Researcher: The target is the FAD assembly factor SdhE from Aeromonadales.

Target sequence: MQDIEWGKIKWQSRRGMRELDLMLLPFVEHDLPNMDEAAVDAYIDLLKATDLELFRWLHGSAEPDSKSRKDMIATIIKCHEGRKGREGV

Starting minibinder: SNREEVLRFFDRFEALAQWFNAVLASARKGELSKEEFRDYMEEIKRDLKAFFRELKRAFDIEEFEEEFRRLIDSGNLEAAFALVRRIFRRLLAQ

Backbone model:
Amino acid sequence: MQDIEWGKIKWQSRRGMRELDLMLLPFVEHDLPNMDEAAVDAYIDLLKATDLELFRWLHGSAEPDSKSRKDMIATIIKCHEGRKGREGV
Amino acid sequence: SNREEVLRFFDRFEALAQWFNAVLASARKGELSKEEFRDYMEEIKRDLKAFFRELKRAFDIEEFEEEFRRLIDSGNLEAAFALVRRIFRRLLAQ
């Protein structure tokens, strides 16, 4: 059961758009596995959004209208920026 | 470049195939109800069809469309995944 859920999450995170994949794939592989079930559920819900919605939210040109999605987007951005800082040092 | 794009599509396909294989593995272990298995198979089928449409828009693979449709309509998802893997072998050989 866990392998099925994880397989689906990994599949749905691969959007085929470079800008999205650069942020979502490291998050799913390295950050999300260390988070609680509530975070996983919020991420699963976020993945129901379109590629355009995700792009706009992750790049700051629009905001999600739910608190849960807004918090998850902020988390993804924070993890991405933390990873860039470590690679840039 | 065209090869880099093929490899990005292939990475996505491998993730979908891994999800499919995880469902099959759980079914073999008796871990899924018949209803759960059916629901996963329908969901994976819809996503594979959508993926094939994206692949078709990105690459010239019209010659495979009839066979893909027949395999999907017959419910033979294992063969449908094998067909898409064969398409990637051709695309990467070019």

Every outcome here is a prediction drawn from modelled target–binder complexes, and neither structures nor binding are measured.

The first design mutates the binder with R12->Q and E36->R. R12, in helix 1, hydrogen-bonds to the backbone of target R14 and lies against R14 and G16. E36, in helix 2, grazes target M1. What happens?

Modeller: Computed binding goes down sharply. Q12 keeps the arginine's contacts, but R36 finds no steady partner, and binder D11 loses its salt bridge to target R14. Both mutations remove or swap a charge, though neither can be singled out.

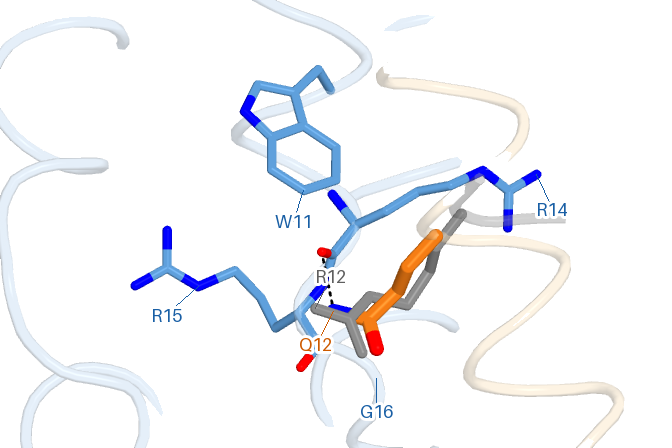
R12->Q beside target W11, R14, R15 and G16, with the old side chain gray, the new one orange and target residues blue. Each close-up shows one of several predicted models, with close polar atoms joined by dashes; the discussion ignores those that don't recur across predictions.

Researcher: Take S26->A, E31->R, D47->E and R86->E on the starting design. S26 brushes target M1 and I4, loop residue E31 brushes M1, and R86 has no steady contact. D47, in helix 2, touches and hydrogen-bonds to target W11.

Modeller: Computed binding goes a long way down. A26 settles against target I4 and E47 keeps the hydrogen bond, but binder F51 leaves target W11. The longer glutamate may disturb the fit around that ring.

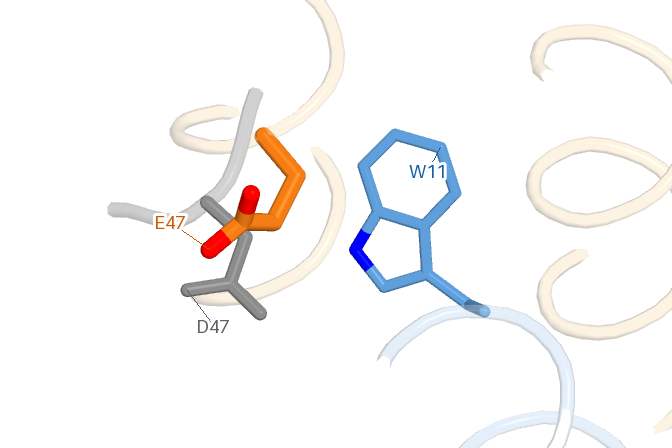
D47->E beside target W11.

Researcher: What about R8->Y, R12->Y, A22->F and Y40->L? R8 sits near the like-charged target R18, and R12 meets target R14 and G16. A22 rests on target D3 and I4, and Y40, from helix 2, on I4.

Modeller: Computed binding goes down steeply, and no reliable complex emerges. Adding so many rings to helix 1 may crowd the interface.

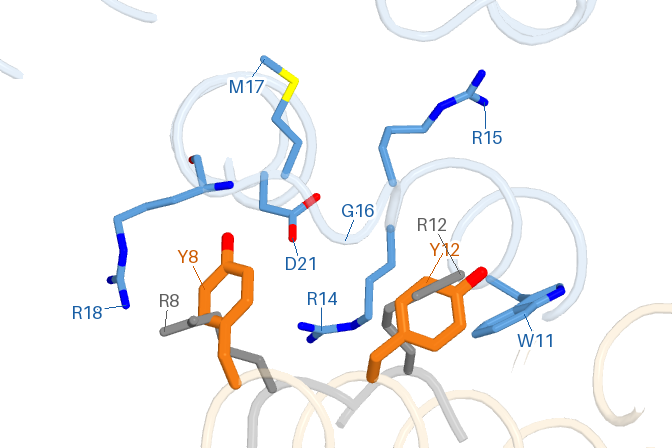
R12->Y and R8->Y near target R14, R15, G16, R18 and D21.

Researcher: And L32->P with F51->V? L32, in a loop, covers target M1 and I4, while F51, in helix 2, leans on target W11.

Modeller: Down goes computed binding, by a wide margin. P32 loses hold of the target, though V51 still reaches W11. Binder R12 gains contact with target W11 and binder W19 bonds to the I4 backbone, but the D11 salt bridge and contacts with target G16 and D3 disappear. Smaller side chains probably leave both hydrophobic patches less well covered.

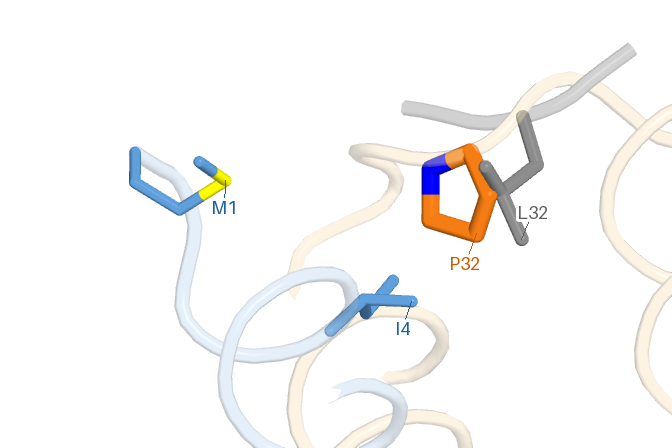
L32->P beside target M1 and I4.

Researcher: Consider E4->D, R12->N, E43->R and D47->S. E4 has no steady partner, R12 bonds to the target R14 backbone, E43 in helix 2 pairs with target K8, and D47 bonds to target W11.

Modeller: Computed binding goes far down, with the binder's placement uncertain. Arginine at 43 would face a positive lysine, and serine at 47 may be too short for W11.

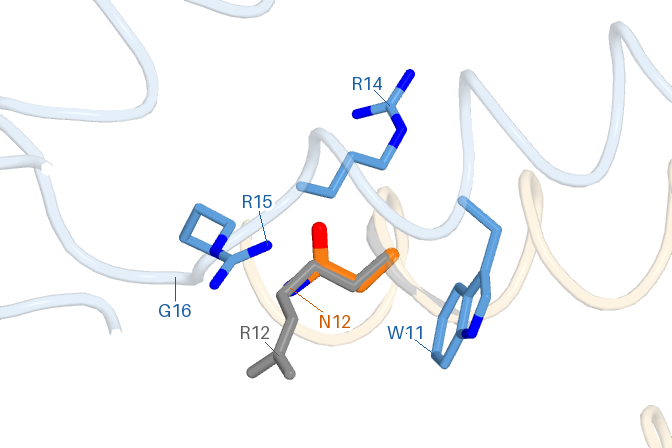
R12->N near target W11, R14, R15 and G16.

Researcher: How do R8->A, A15->S, E36->R and E43->D fare? R8 is near target R18, A15 in helix 1 nestles against target W11 and R14, E36 skims target M1, and E43 pairs with target K8.

Modeller: They send computed binding down heavily. S15 stays on W11 and hydrogen-bonds to R14, but A8 and R36 hold nothing, and D43 hardly reaches K8. Shortening that acid plausibly costs a useful salt bridge.

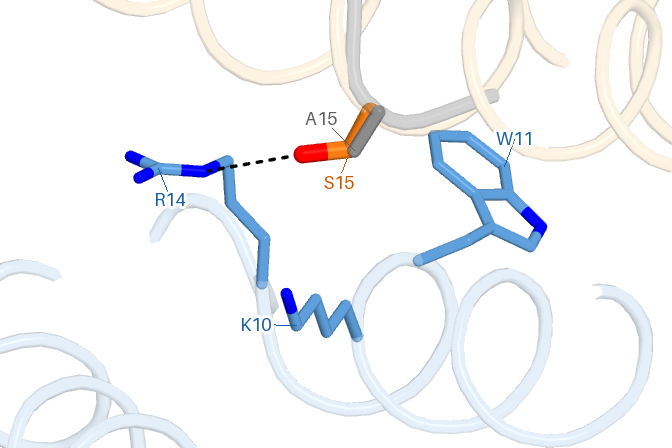
A15->S beside target K10, W11 and R14.

Researcher: Now R8->H and S26->V, both in helix 1. R8 faces target R18, and S26 only grazes target M1 and I4.

Modeller: Computed binding goes up, and this design becomes the incumbent. H8 lies against R18 and hydrogen-bonds to target D21, while V26 rests on I4. Binder R12 lets go of target G16. A mostly neutral histidine likely eases charge repulsion, and valine suits a hydrophobic neighbour, but their shares can't be separated.

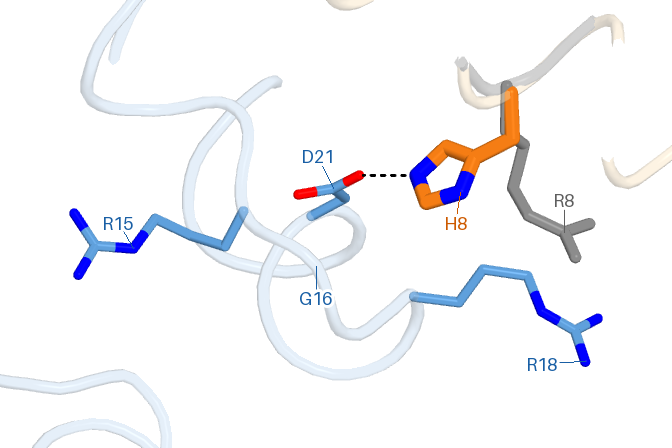
R8->H among target R15, G16, R18 and D21.

Researcher: On that incumbent, what of L16->Y, V26->T, L32->M and Y40->F? L16, in helix 1, touches target W11, and the others touch target I4.

Modeller: Computed binding goes down markedly, leaving no trustworthy arrangement. Tyrosine may be too large beside W11, and threonine brings a hydroxyl to the hydrophobic I4.

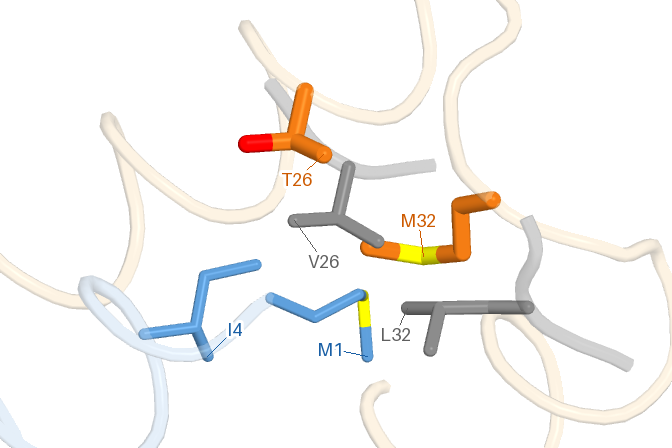
V26->T and L32->M near target M1 and I4.

Researcher: Suppose we take L16->I and F51->I, where both original residues press on target W11.

Modeller: Computed binding again goes far down, without a dependable complex. Both stay hydrophobic, so shape probably matters: isoleucine branches close to the backbone and lacks phenylalanine's flat face.

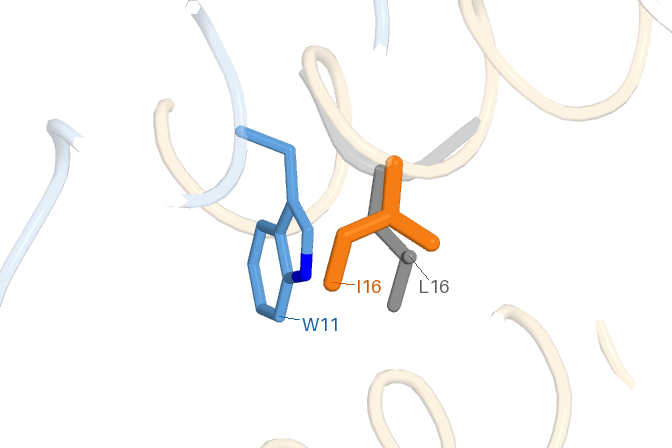
L16->I beside target W11, with the variant overlaid on the earlier design's pose.

Researcher: And D11->R with L24->I in helix 1? D11 forms the salt bridge with target R14, and L24 has no steady target contact.

Modeller: The pair takes computed binding steeply down, and the docking is uncertain. Charge reversal is one suspect, but isoleucine could instead upset the binder's own packing.

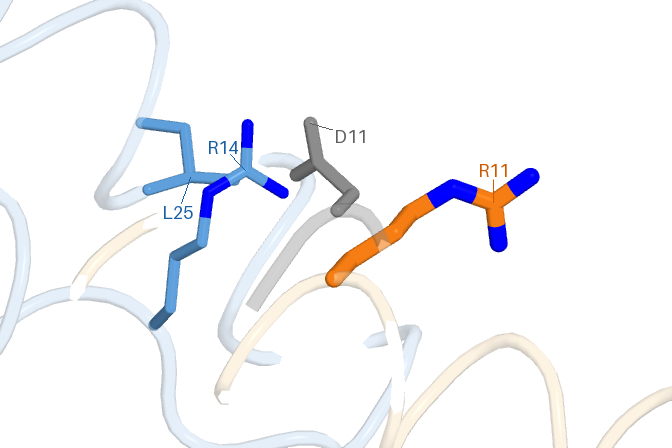
D11->R near target R14 and L25.

Researcher: What about A22->F and Y40->N? A22 touches target D3 and I4, and Y40 also touches I4.

Modeller: Computed binding goes down a great deal, with no settled placement. Asparagine removes an aromatic surface from I4, and a rigid ring may fit poorly at 22.

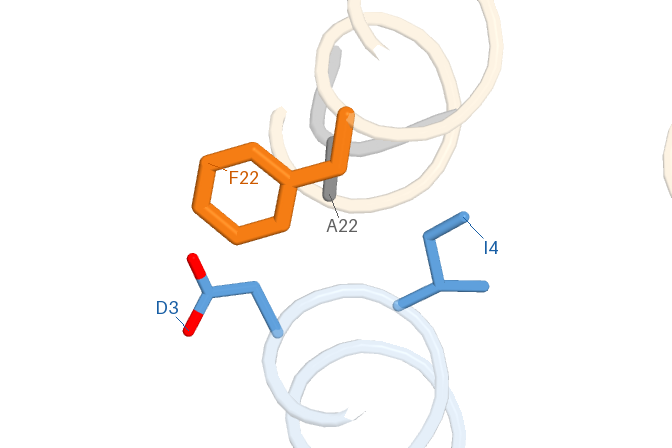
A22->F beside target D3 and I4.

Researcher: Take R12->L, A15->H, Y40->F and F51->Y. In the incumbent, R12 lies along target R14 and R15, A15 against W11 and R14, Y40 against I4, and F51 against W11.

Modeller: For this design computed binding goes down sharply, and the complex is unreliable. Histidine may overfill the space alanine occupies beside W11, though the other mutations could contribute.

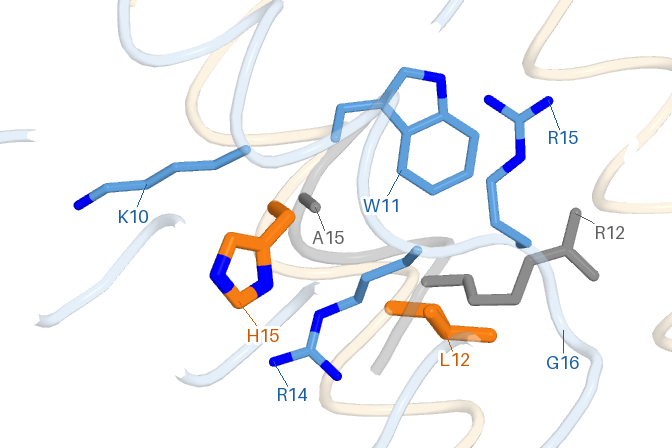
A15->H and R12->L near target W11, R14, R15 and G16.

Researcher: How about Y40->H and F51->W, exchanging the rings on target I4 and W11 respectively?

Modeller: Computed binding goes down substantially. Both new rings keep their partners, yet binder H8 loses its bond to target D21 and binder W19 slips off I4. The altered ring sizes may shift the binder's seating.

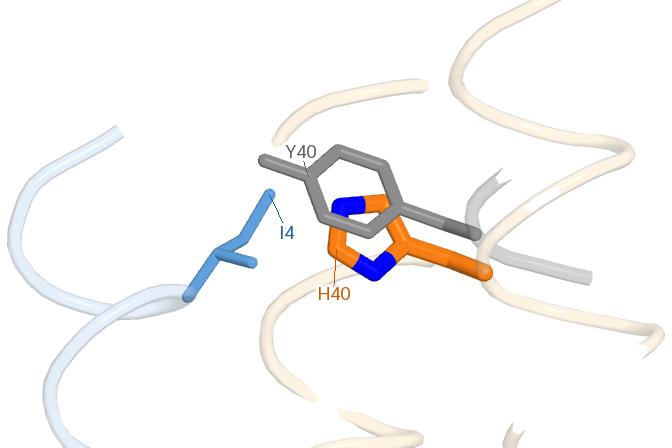
Y40->H beside target I4.

Researcher: Consider H8->F, Y40->F, D47->M and F51->R. H8 meets target R18 and D21, Y40 meets I4, and D47 and F51 flank target W11.

Modeller: Computed binding goes far down, and no convincing complex forms. Phenylalanine cannot hydrogen-bond to D21, methionine is a poor substitute for aspartate's bond to W11, and arginine adds charge beside the ring. Any of these might matter.

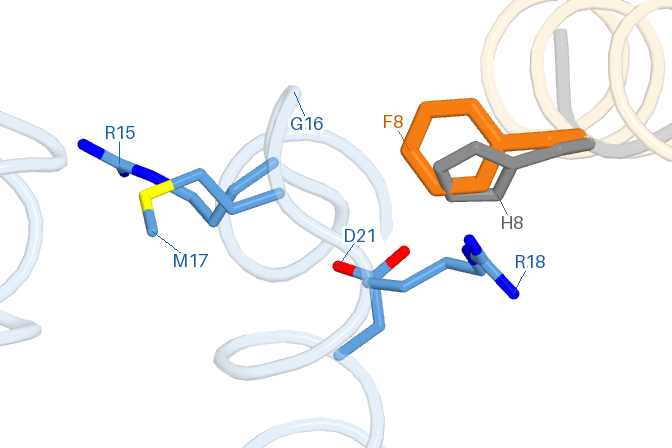
H8->F near target G16, R18 and D21, with the variant superimposed on the earlier design's pose.

Researcher: What do A22->L, Y40->W, A50->G and R53->D do? A22 touches target D3 and I4, and Y40 touches I4. A50 and R53, in helix 2, have no steady target contact.

Modeller: They bring computed binding up, making this the new incumbent. L22 rests on D3 and W40 on I4. Binder W19 gains a hydrogen bond to the I4 backbone, while binder A15 leaves target R14. The larger side chains may fill this end of the interface better. G50 and D53 touch nothing steadily, but indirect effects remain possible.

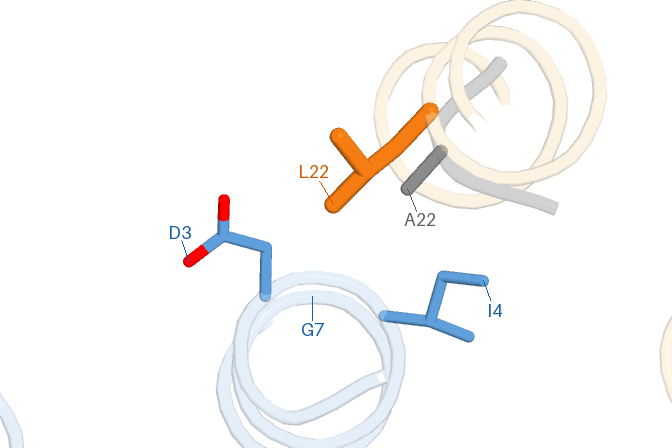
A22->L beside target D3, I4 and G7.

Researcher: From there, take N2->F, E4->A, D11->R and M41->L. Of these, only D11 has a steady partner, its salt bridge to target R14.

Modeller: Computed binding stays about level, so the incumbent stands. R11 just brushes R14, A4 makes a backbone hydrogen bond with target R18, and binder H8 loses its bond to target D21. The salt bridge seems dispensable in this setting, perhaps offset by the new bond.

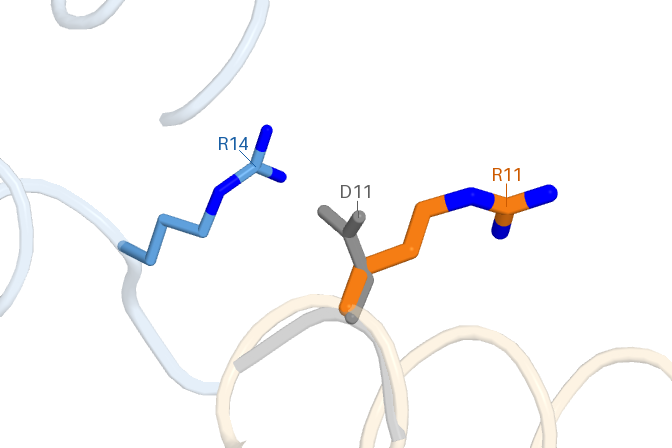
D11->R beside target R14.

Researcher: And W40->I with D47->M? W40 covers target I4, and D47 hydrogen-bonds to target W11.

Modeller: Computed binding goes down severely, with no assured position for the binder. Losing a broad ring at one site and a strong hydrogen-bond acceptor at the other probably loosens helix 2's hold.

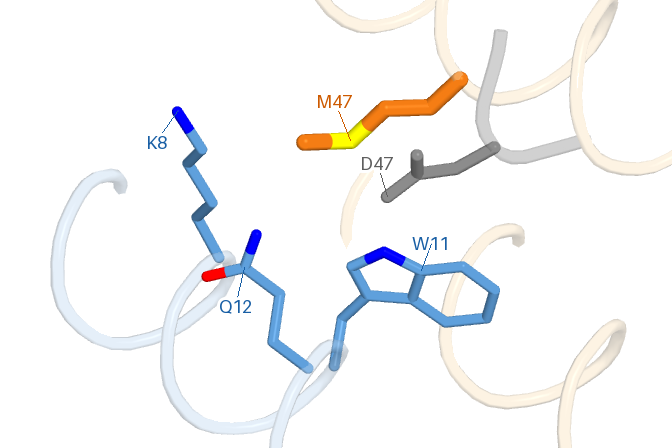
D47->M near target K8, W11 and Q12.

Researcher: What about L16->M, V26->M, L32->W and D47->V? L16 and D47 contact target W11, V26 contacts I4, and L32 contacts M1 and I4.

Modeller: Computed binding goes a long way down, and the arrangement is doubtful. Valine cannot hydrogen-bond to W11 through its side chain, and the bulkier residues may crowd I4.

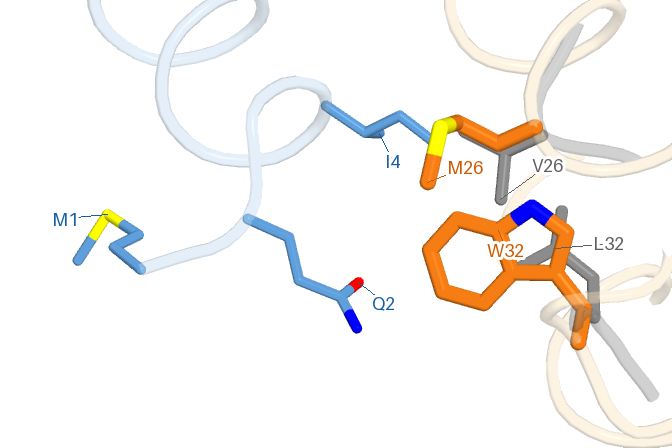
L32->W and V26->M near target M1, Q2 and I4.

Researcher: How do E31->R and I61->V fare? Both sit in loops, without steady target contact.

Modeller: Computed binding is essentially unchanged, and the incumbent stays. Neither new residue engages the target, which likely explains the tolerance.

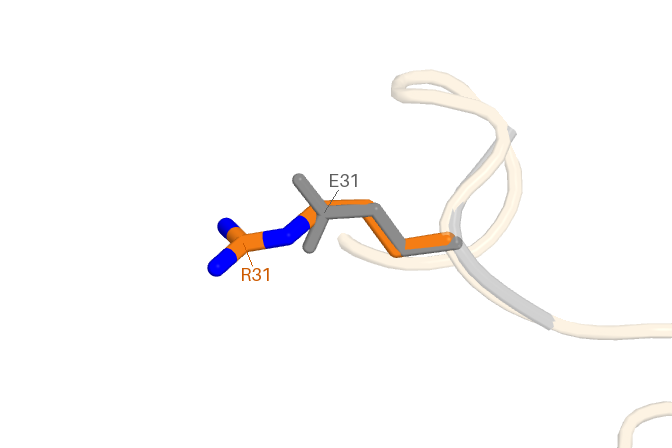
E31->R, with no target residue close enough to be drawn.

Researcher: Which design comes out best overall?

Modeller: The one carrying R8->H, S26->V, A22->L, Y40->W, A50->G and R53->D. Its predicted binding exceeds the starting design's, and its interface is confidently modelled.

Final sequence: SNREEVLHFFDRFEALAQWFNLVLAVARKGELSKEEFRDWMEEIKRDLKGFFDELKRAFDIEEFEEEFRRLIDSGNLEAAFALVRRIFRRLLAQ

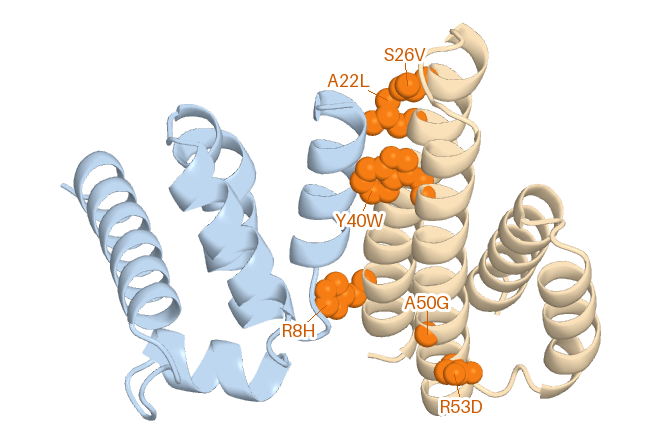
The whole final complex, with the target pale blue, the binder pale orange and side chains that differ from the start as orange spheres.

Researcher: What does this target want from a binder?

Modeller: The predictions favor close-fitting cover for target I4 and W11. Binder W19 spans both, also touching target G7 and K8. Around I4 they favor hydrophobic V23, V26 and L32 with a broad aromatic W40, and L22 against neighbouring target D3. Around W11 they favor small A15, leucine at 16, phenylalanine at 51 and a hydrogen-bonding aspartate at 47.

At the polar edges, they favor E43 reaching target K8, R12 lying along target R15, and histidine at 8, which in the final model bonds to target D21 and the R15 backbone. Binder D11 pairs with target R14 but appears negotiable.

They argue against reshaping the side chains around W11, shrinking or adding polarity at 40, putting phenylalanine at 22, and shortening or reversing the acid at 43. Because mutations always come in groups, these preferences for individual positions remain inferences.